# Fitting a nanobody to the helices and strands of a DsrE family protein

How do you grip a surface made largely of oily side chains, with polar and charged groups scattered among them? Burying hydrocarbon pays only when the shapes match, and burying a polar group means replacing the water it loses. That is the problem posed by this site on a DsrE family protein from a Nitrospirota bacterium. Every structure here is computed, and so is every verdict on whether binding rises, falls or holds.

Here is the target: MSKTIAILLSTTPYSFENTHTAAKIAEAALSKGHEVTIFASGDGVHNFTKGQKAKGIPNASDVFSKLIEKGLSVELCGTCLVFRGIKEDTQLDGANPSTLKKLFEITKKSDVFINLGI

And here is our starting nanobody: QVQLVESGGRLVQTGGSLRLSCAASGDTRRILVMGWFRQAPGKEREFVAAIMWRNGDTYYADSVAGRFTISRDNAKNTVALQMNSLKPEDTAIYYCAAIVSGGIRRPANYWGQGTQVTVSS

Folding the sequences together gives this model.
Amino acid sequence: MSKTIAILLSTTPYSFENTHTAAKIAEAALSKGHEVTIFASGDGVHNFTKGQKAKGIPNASDVFSKLIEKGLSVELCGTCLVFRGIKEDTQLDGANPSTLKKLFEITKKSDVFINLGI
Amino acid sequence: QVQLVESGGRLVQTGGSLRLSCAASGDTRRILVMGWFRQAPGKEREFVAAIMWRNGDTYYADSVAGRFTISRDNAKNTVALQMNSLKPEDTAIYYCAAIVSGGIRRPANYWGQGTQVTVSS
């Protein structure tokens, strides 16, 4: 039976393992036919910007871009983007500016809610 | 489990002000977001305002921006909604809501029972 999984991601790529954890959970759940949404808040919005060039570790933007192609839903806290000066044209295709109203809806409808933050 | 109790709803005149309060109890260390929703008769429940518990960032529906202010007191685990320049269309039952971490096999959303706000012409 398909489940709906919500992940709140609030930490930056490359400084915390949470990006890797979120990606692995999303990949596994999507492969099993579950619905997965990542809501990015705070510094977590940085996981979804274009043009990242990681050395020696997976590139976060490439990893999430491929997961979006596989059905991952990505919601980005819009105020968090504005506070950080992140423009719409630098965000990954398929990642959507979003709101805390949407976060309440996502968590209400989810079967599993996972918080990946500090 | 988190329990939410609203207070402060009452009848006020158009143009008036009112302050709502919501006290959280129980497992409050896991609170991530607190906020307010409202439901007018015959309408769906709609978002009003929310505050990120840790950093204090606030978010408002367009219909209340500039008139309402959400604030928090982390020490008392309370959130308040200061409502100014009230209009008849603000008449509703106002519900306190929270998003809580650690929701595997537990609800992530918690809701109060609501407090009635009535704005007369």

We number sequentially along each chain, without an antibody scheme. In the starting model, the binder's CDR3 lies across the target's helical L103, F104, T107 and K108 and reaches F113 on a strand. CDR1 also meets F104 and F113, while CDR2 covers the target's C77, T79 and L100.

Each trial makes one mutation in the best design so far, which we call the template.

## V33A

The predicted affinity of the V33A variant comes out far behind the template's. Valine at this CDR1 position packs against the target's F104, and with alanine the nanobody finds no reliable pose. Removing two methyl groups plausibly leaves a gap beside the aromatic ring.

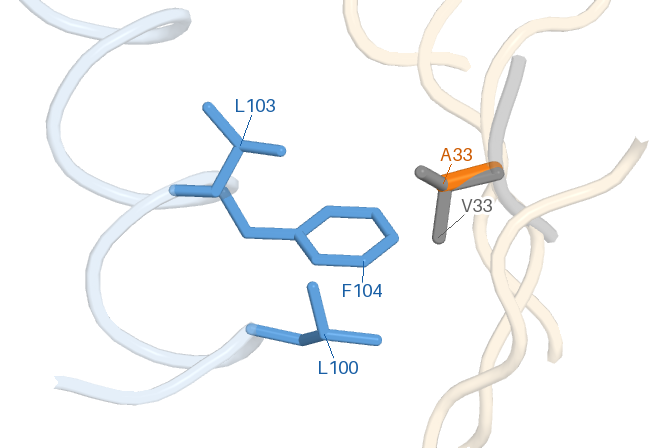
V33A, with the old side chain in gray, the new one in orange, and the target's L100, L103 and F104 in blue. Throughout, dashed lines are the polar contacts of just the one model drawn; some don't hold up in repeat predictions, and the text doesn't count them.

## A98P

Seemingly, the A98P variant's modelled affinity is much lower than the template's. This CDR3 alanine only grazes the target's F104, yet proline leaves the pose uncertain. So light a contact hardly explains that. Proline restricts the backbone and removes an amide hydrogen, which may disturb the base of the loop.

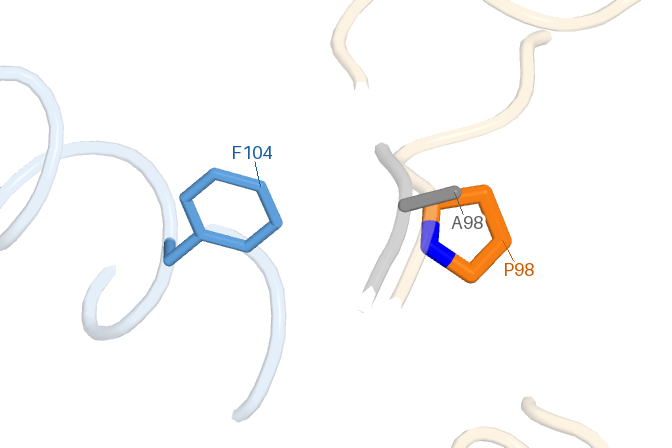
A98P beside the target's F104.

## I99E

For the I99E variant, predicted binding deteriorates sharply. The CDR3 isoleucine nestles among the target's L103, F104 and F113, whereas glutamate gives no dependable complex. Those neighbours offer a carboxylate nothing in exchange for its water, a likely cost on top of the altered shape.

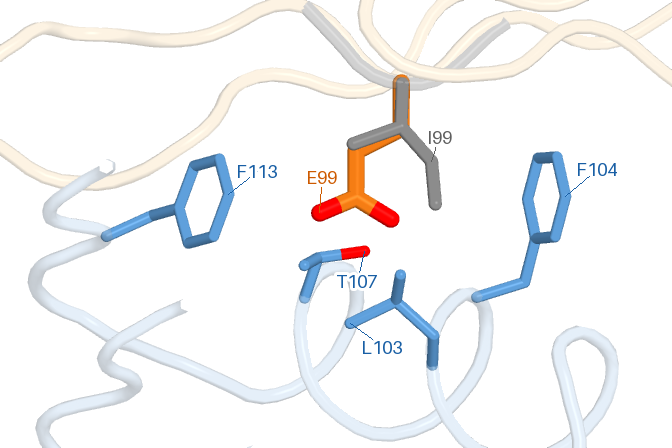
The I99E variant laid onto the earlier design's pose, with the target's L103, F104, T107 and F113.

## L32G

Set against the template, L32G comes out far behind in computed affinity. Leucine in CDR1 rests on the target's strand residues F113 and N115. With glycine, no convincing pose emerges, presumably because that packing is gone and the loop is floppier.

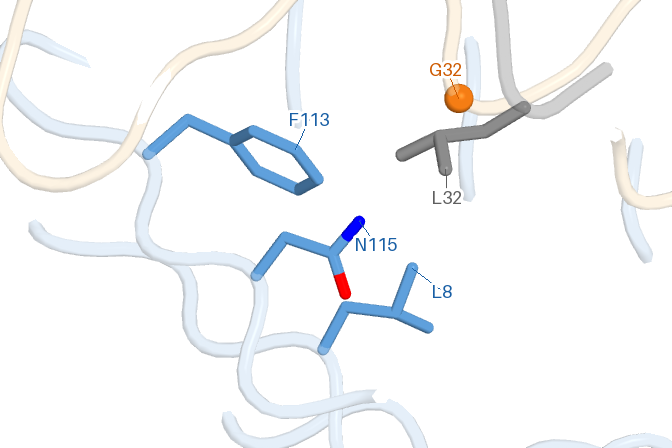
L32G with the target's L8, F113 and N115.

## V100A

The V100A variant's predicted affinity appears about the same as the template's. Valine and alanine at this CDR3 position both just brush the target's F113, so there seems little to lose. Elsewhere, the binder's I99 picks up the target's T107, and the binder's M52 lets go of the target's L100. We keep valine.

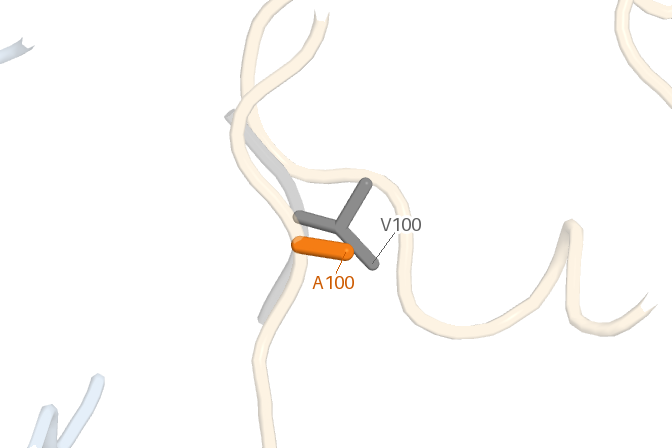
V100A, with no target residue near enough to be drawn.

## A98F

For A98F, binding is expected to deteriorate badly. Where alanine skims the target's F104, phenylalanine leaves no trustworthy pose. With both proline and a large ring failing, we might infer that this position needs a small residue with an ordinary backbone.

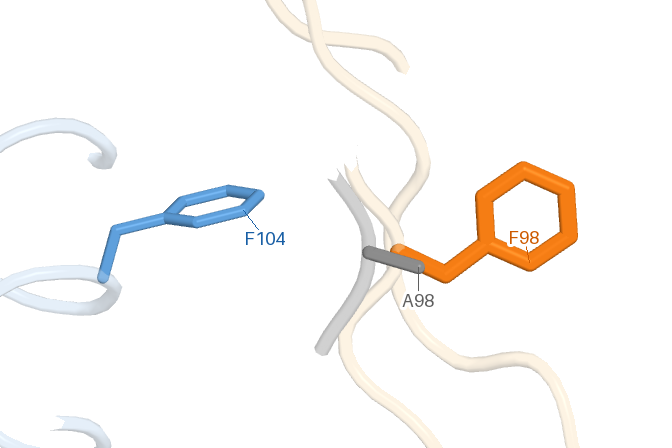
A98F beside the target's F104.

## L32I

The modelled affinity of L32I comes out roughly even with the template's. Isoleucine preserves leucine's contacts with the target's F113 and N115 and also reaches its L8. Alongside glycine, this suggests that hydrophobic bulk matters here more than exact branching. The extra contact brings no clear gain, so leucine stays.

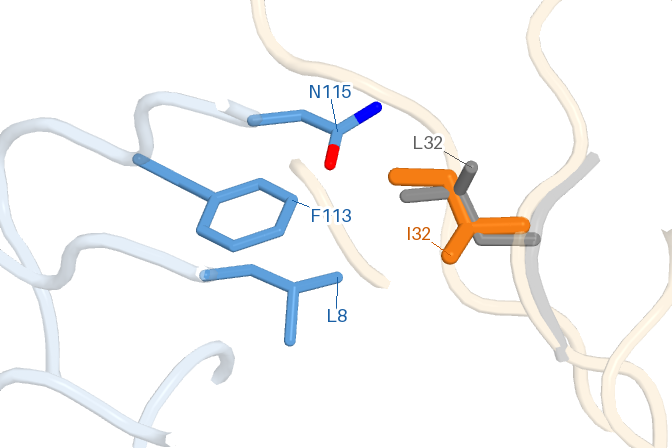
L32I with the target's L8, F113 and N115.

## I99V

Seemingly, I99V has a far lower predicted affinity than the template. Isoleucine touches the target's L103, F104 and F113; valine, just one carbon smaller, yields no settled pose. Being hydrophobic is apparently insufficient without the reach.

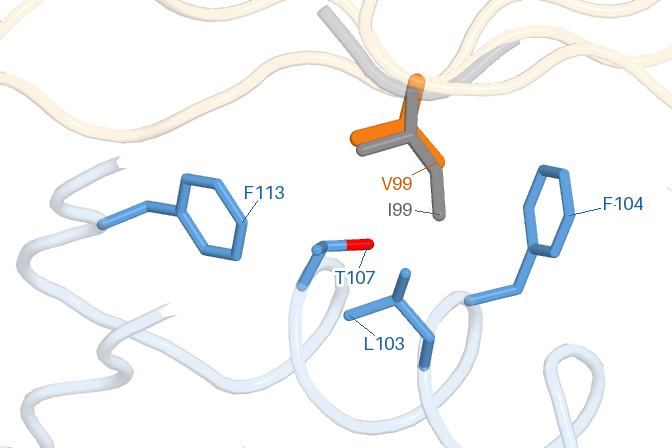
I99V with the target's L103, F104, T107 and F113.

## S101Q

For S101Q, computed binding persists essentially unchanged. Serine and glutamine in this part of CDR3 each make only glancing contact with the target's F113 and N115. The position probably sits at the rim, where a polar group can stay wet. The template keeps serine.

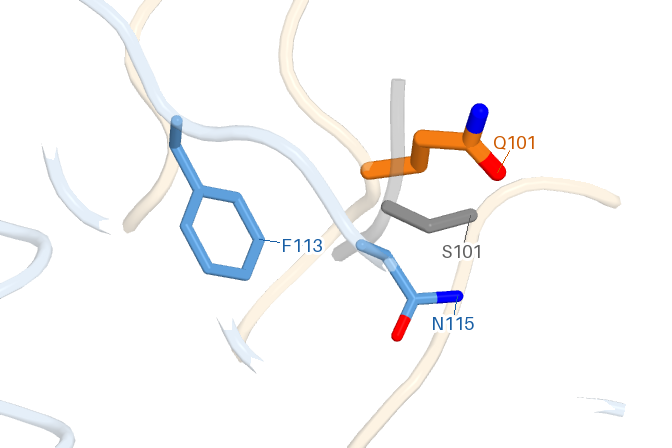
S101Q near the target's F113 and N115.

## I99L

The predicted affinity of I99L falls far behind the template's. Leucine has the same atoms as isoleucine, yet the fit against the target's L103, F104 and F113 gives way to an uncertain pose. Taken with valine and glutamate, this suggests that the site reads both length and branching.

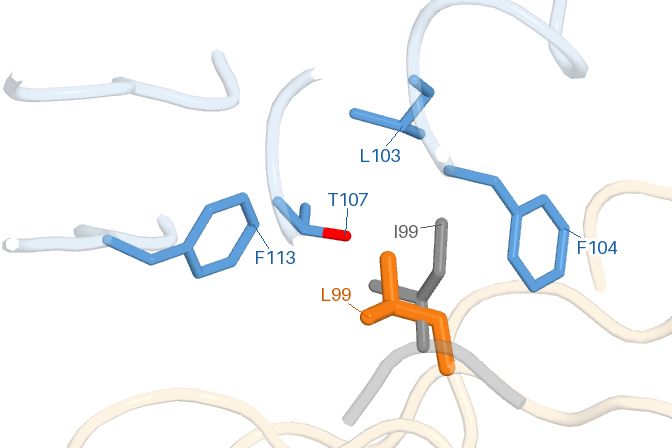
I99L with the target's L103, F104, T107 and F113.

## N109W

The N109W variant's modelled affinity appears much lower than the template's. This CDR3 asparagine lies against the target's T107 and K108, hydrogen bonding to T107 and to the backbone of K108. Tryptophan produces no credible pose. It changes both size and hydrogen bonding, and this trial alone cannot separate the two.

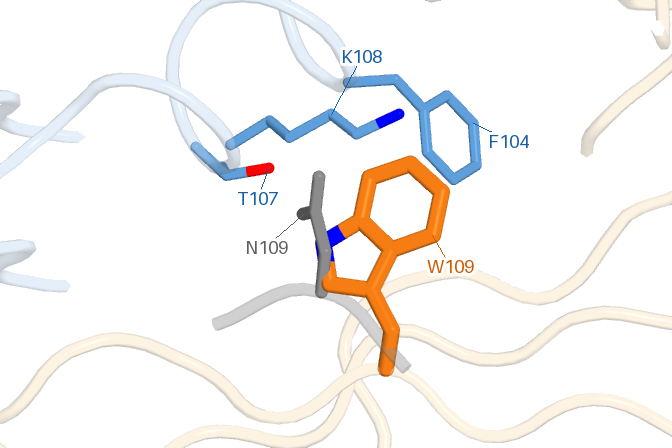
N109W with the target's F104, T107 and K108.

## D57E

For D57E, predicted binding improves. Aspartate in CDR2 scarcely reaches the target's F83, while glutamate packs against that ring and forms a salt bridge with the target's R84. The extra methylene seems to supply both reach and nonpolar surface. D57E joins the template.

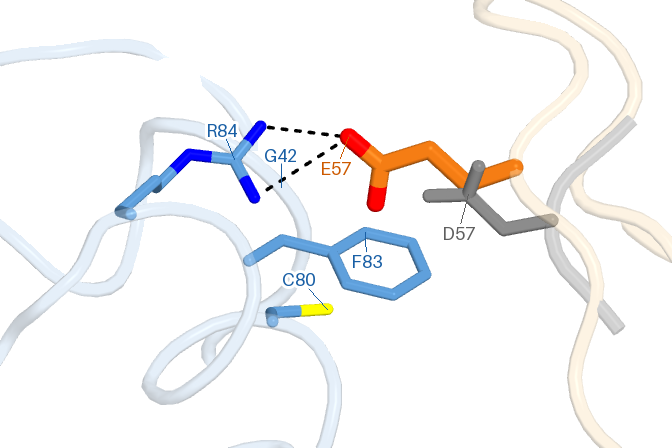
D57E with the target's G42, C80, F83 and R84.

## I99V on the D57E template

Set against the updated template, I99V comes out far behind in predicted affinity. This time we have a pose to read: valine keeps the target's F104 and F113 but loses its L103. The binder's A50 gains contact with the target's L100, evidently without compensating. This supports the idea that isoleucine's extra carbon fills space that matters, and isoleucine stays.

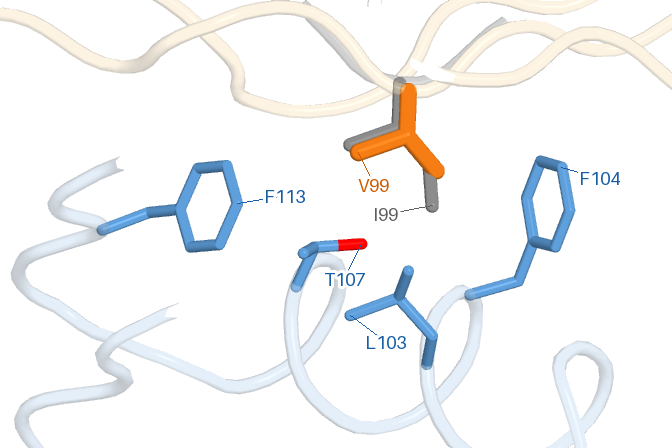
I99V with the target's L103, F104, T107 and F113.

## N109L

Seemingly, the N109L variant's computed affinity is higher than the template's. Asparagine hydrogen bonds to the target's T107 and leans on its K108. Leucine gives up the bond, keeps K108 and adds the target's F104. So the hydrogen bond is dispensable, and tryptophan's trouble was more likely its bulk.

CDR2 adjusts too. The binder's A50 meets the target's L100, and the binder's Y59 trades the target's C77, T79 and C80 for T99, so the gain may not be purely local. We carry N109L forward with D57E.

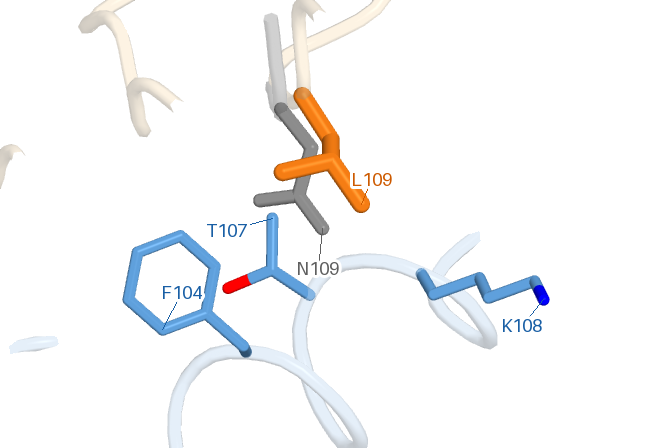
N109L with the target's F104, T107 and K108.

## A108G

For A108G, modelled binding deteriorates. The CDR3 alanine sets its methyl group against the target's F113, whereas glycine only skirts F113 and T107. The binder's A50 gains the target's F104, but the lost methyl and a looser backbone probably outweigh that. Alanine stays.

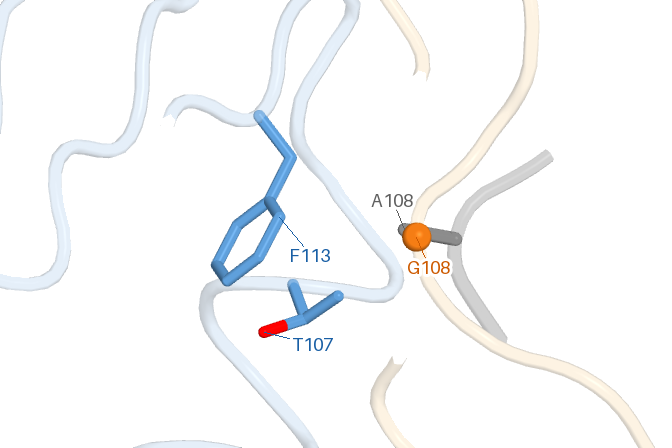
A108G with the target's T107 and F113.

## N55S

The predicted affinity of N55S comes out about even with the template's. This CDR2 asparagine faintly touches the target's G42, and serine makes no lasting contact. The position seems to contribute little, and we keep asparagine.

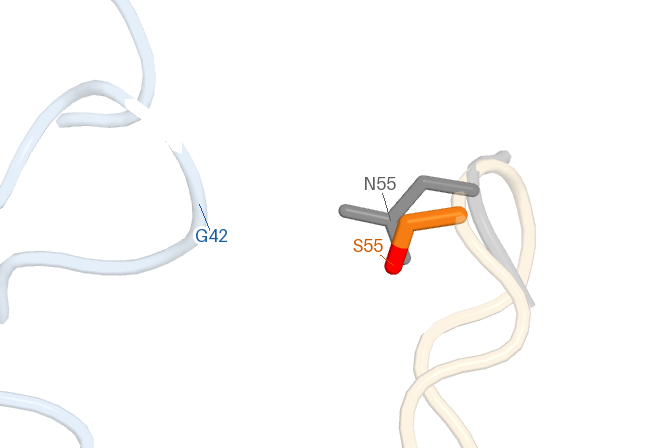
N55S near the target's G42.

## E57L

The E57L variant's predicted affinity appears higher than the template's. Glutamate holds a salt bridge to the target's R84; leucine abandons it and packs against the target's T79. An exposed salt bridge competes with water and often earns little. Across aspartate, glutamate and leucine, the common thread may be increasing nonpolar surface beside the target's helix. Leucine enters the template.

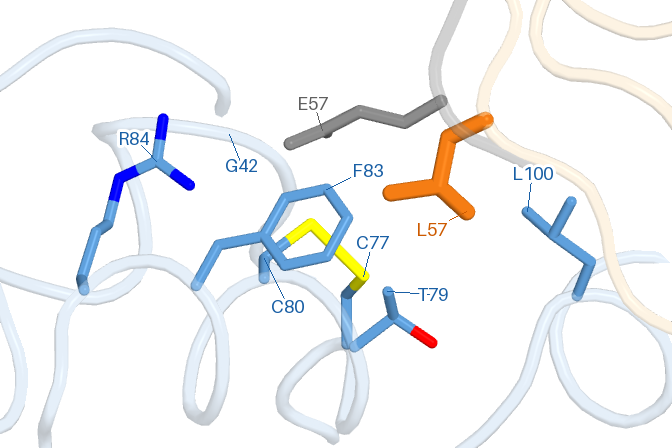
E57L with the target's G42, C77, T79, C80, F83, R84 and L100.

## The resulting design

The best design overall carries D57L, reached by way of glutamate, and N109L. It is predicted to bind far better than the starting nanobody, with a confidently modelled interface.

Here is its sequence: QVQLVESGGRLVQTGGSLRLSCAASGDTRRILVMGWFRQAPGKEREFVAAIMWRNGLTYYADSVAGRFTISRDNAKNTVALQMNSLKPEDTAIYYCAAIVSGGIRRPALYWGQGTQVTVSS

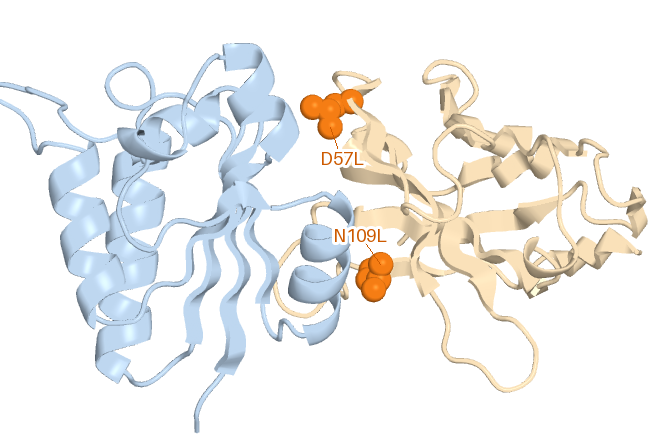
The whole final complex, with the target in pale blue, the binder in pale orange, and side chains that differ from the start as orange spheres.

## What this target asks of a binder

The predictions favor closely fitted hydrocarbon around two aromatic rings. The target's F104 is surrounded by the binder's V33, F37, F47, A97, I99 and L109, and its F113 by the binder's L32, I99 and A108. The binder's A50, M52 and Y59 cover the target's L100. Positions 37, 47, 50, 52, 59 and 97 go untested, so only modelled contacts speak for them.

On the binder, the predictions favor isoleucine specifically at 99, valine at 33, leucine or isoleucine at 32, and alanine at 98 and 108. At 57 and 109 they prefer leucine, even at the price of a salt bridge or hydrogen bond. Positions 55, 100 and 101 tolerate the changes tried.

They disfavor trimming the side chains that meet the two rings, placing charge or different branching at 99, putting proline at 98, and forcing a large aromatic group into 98 or 109.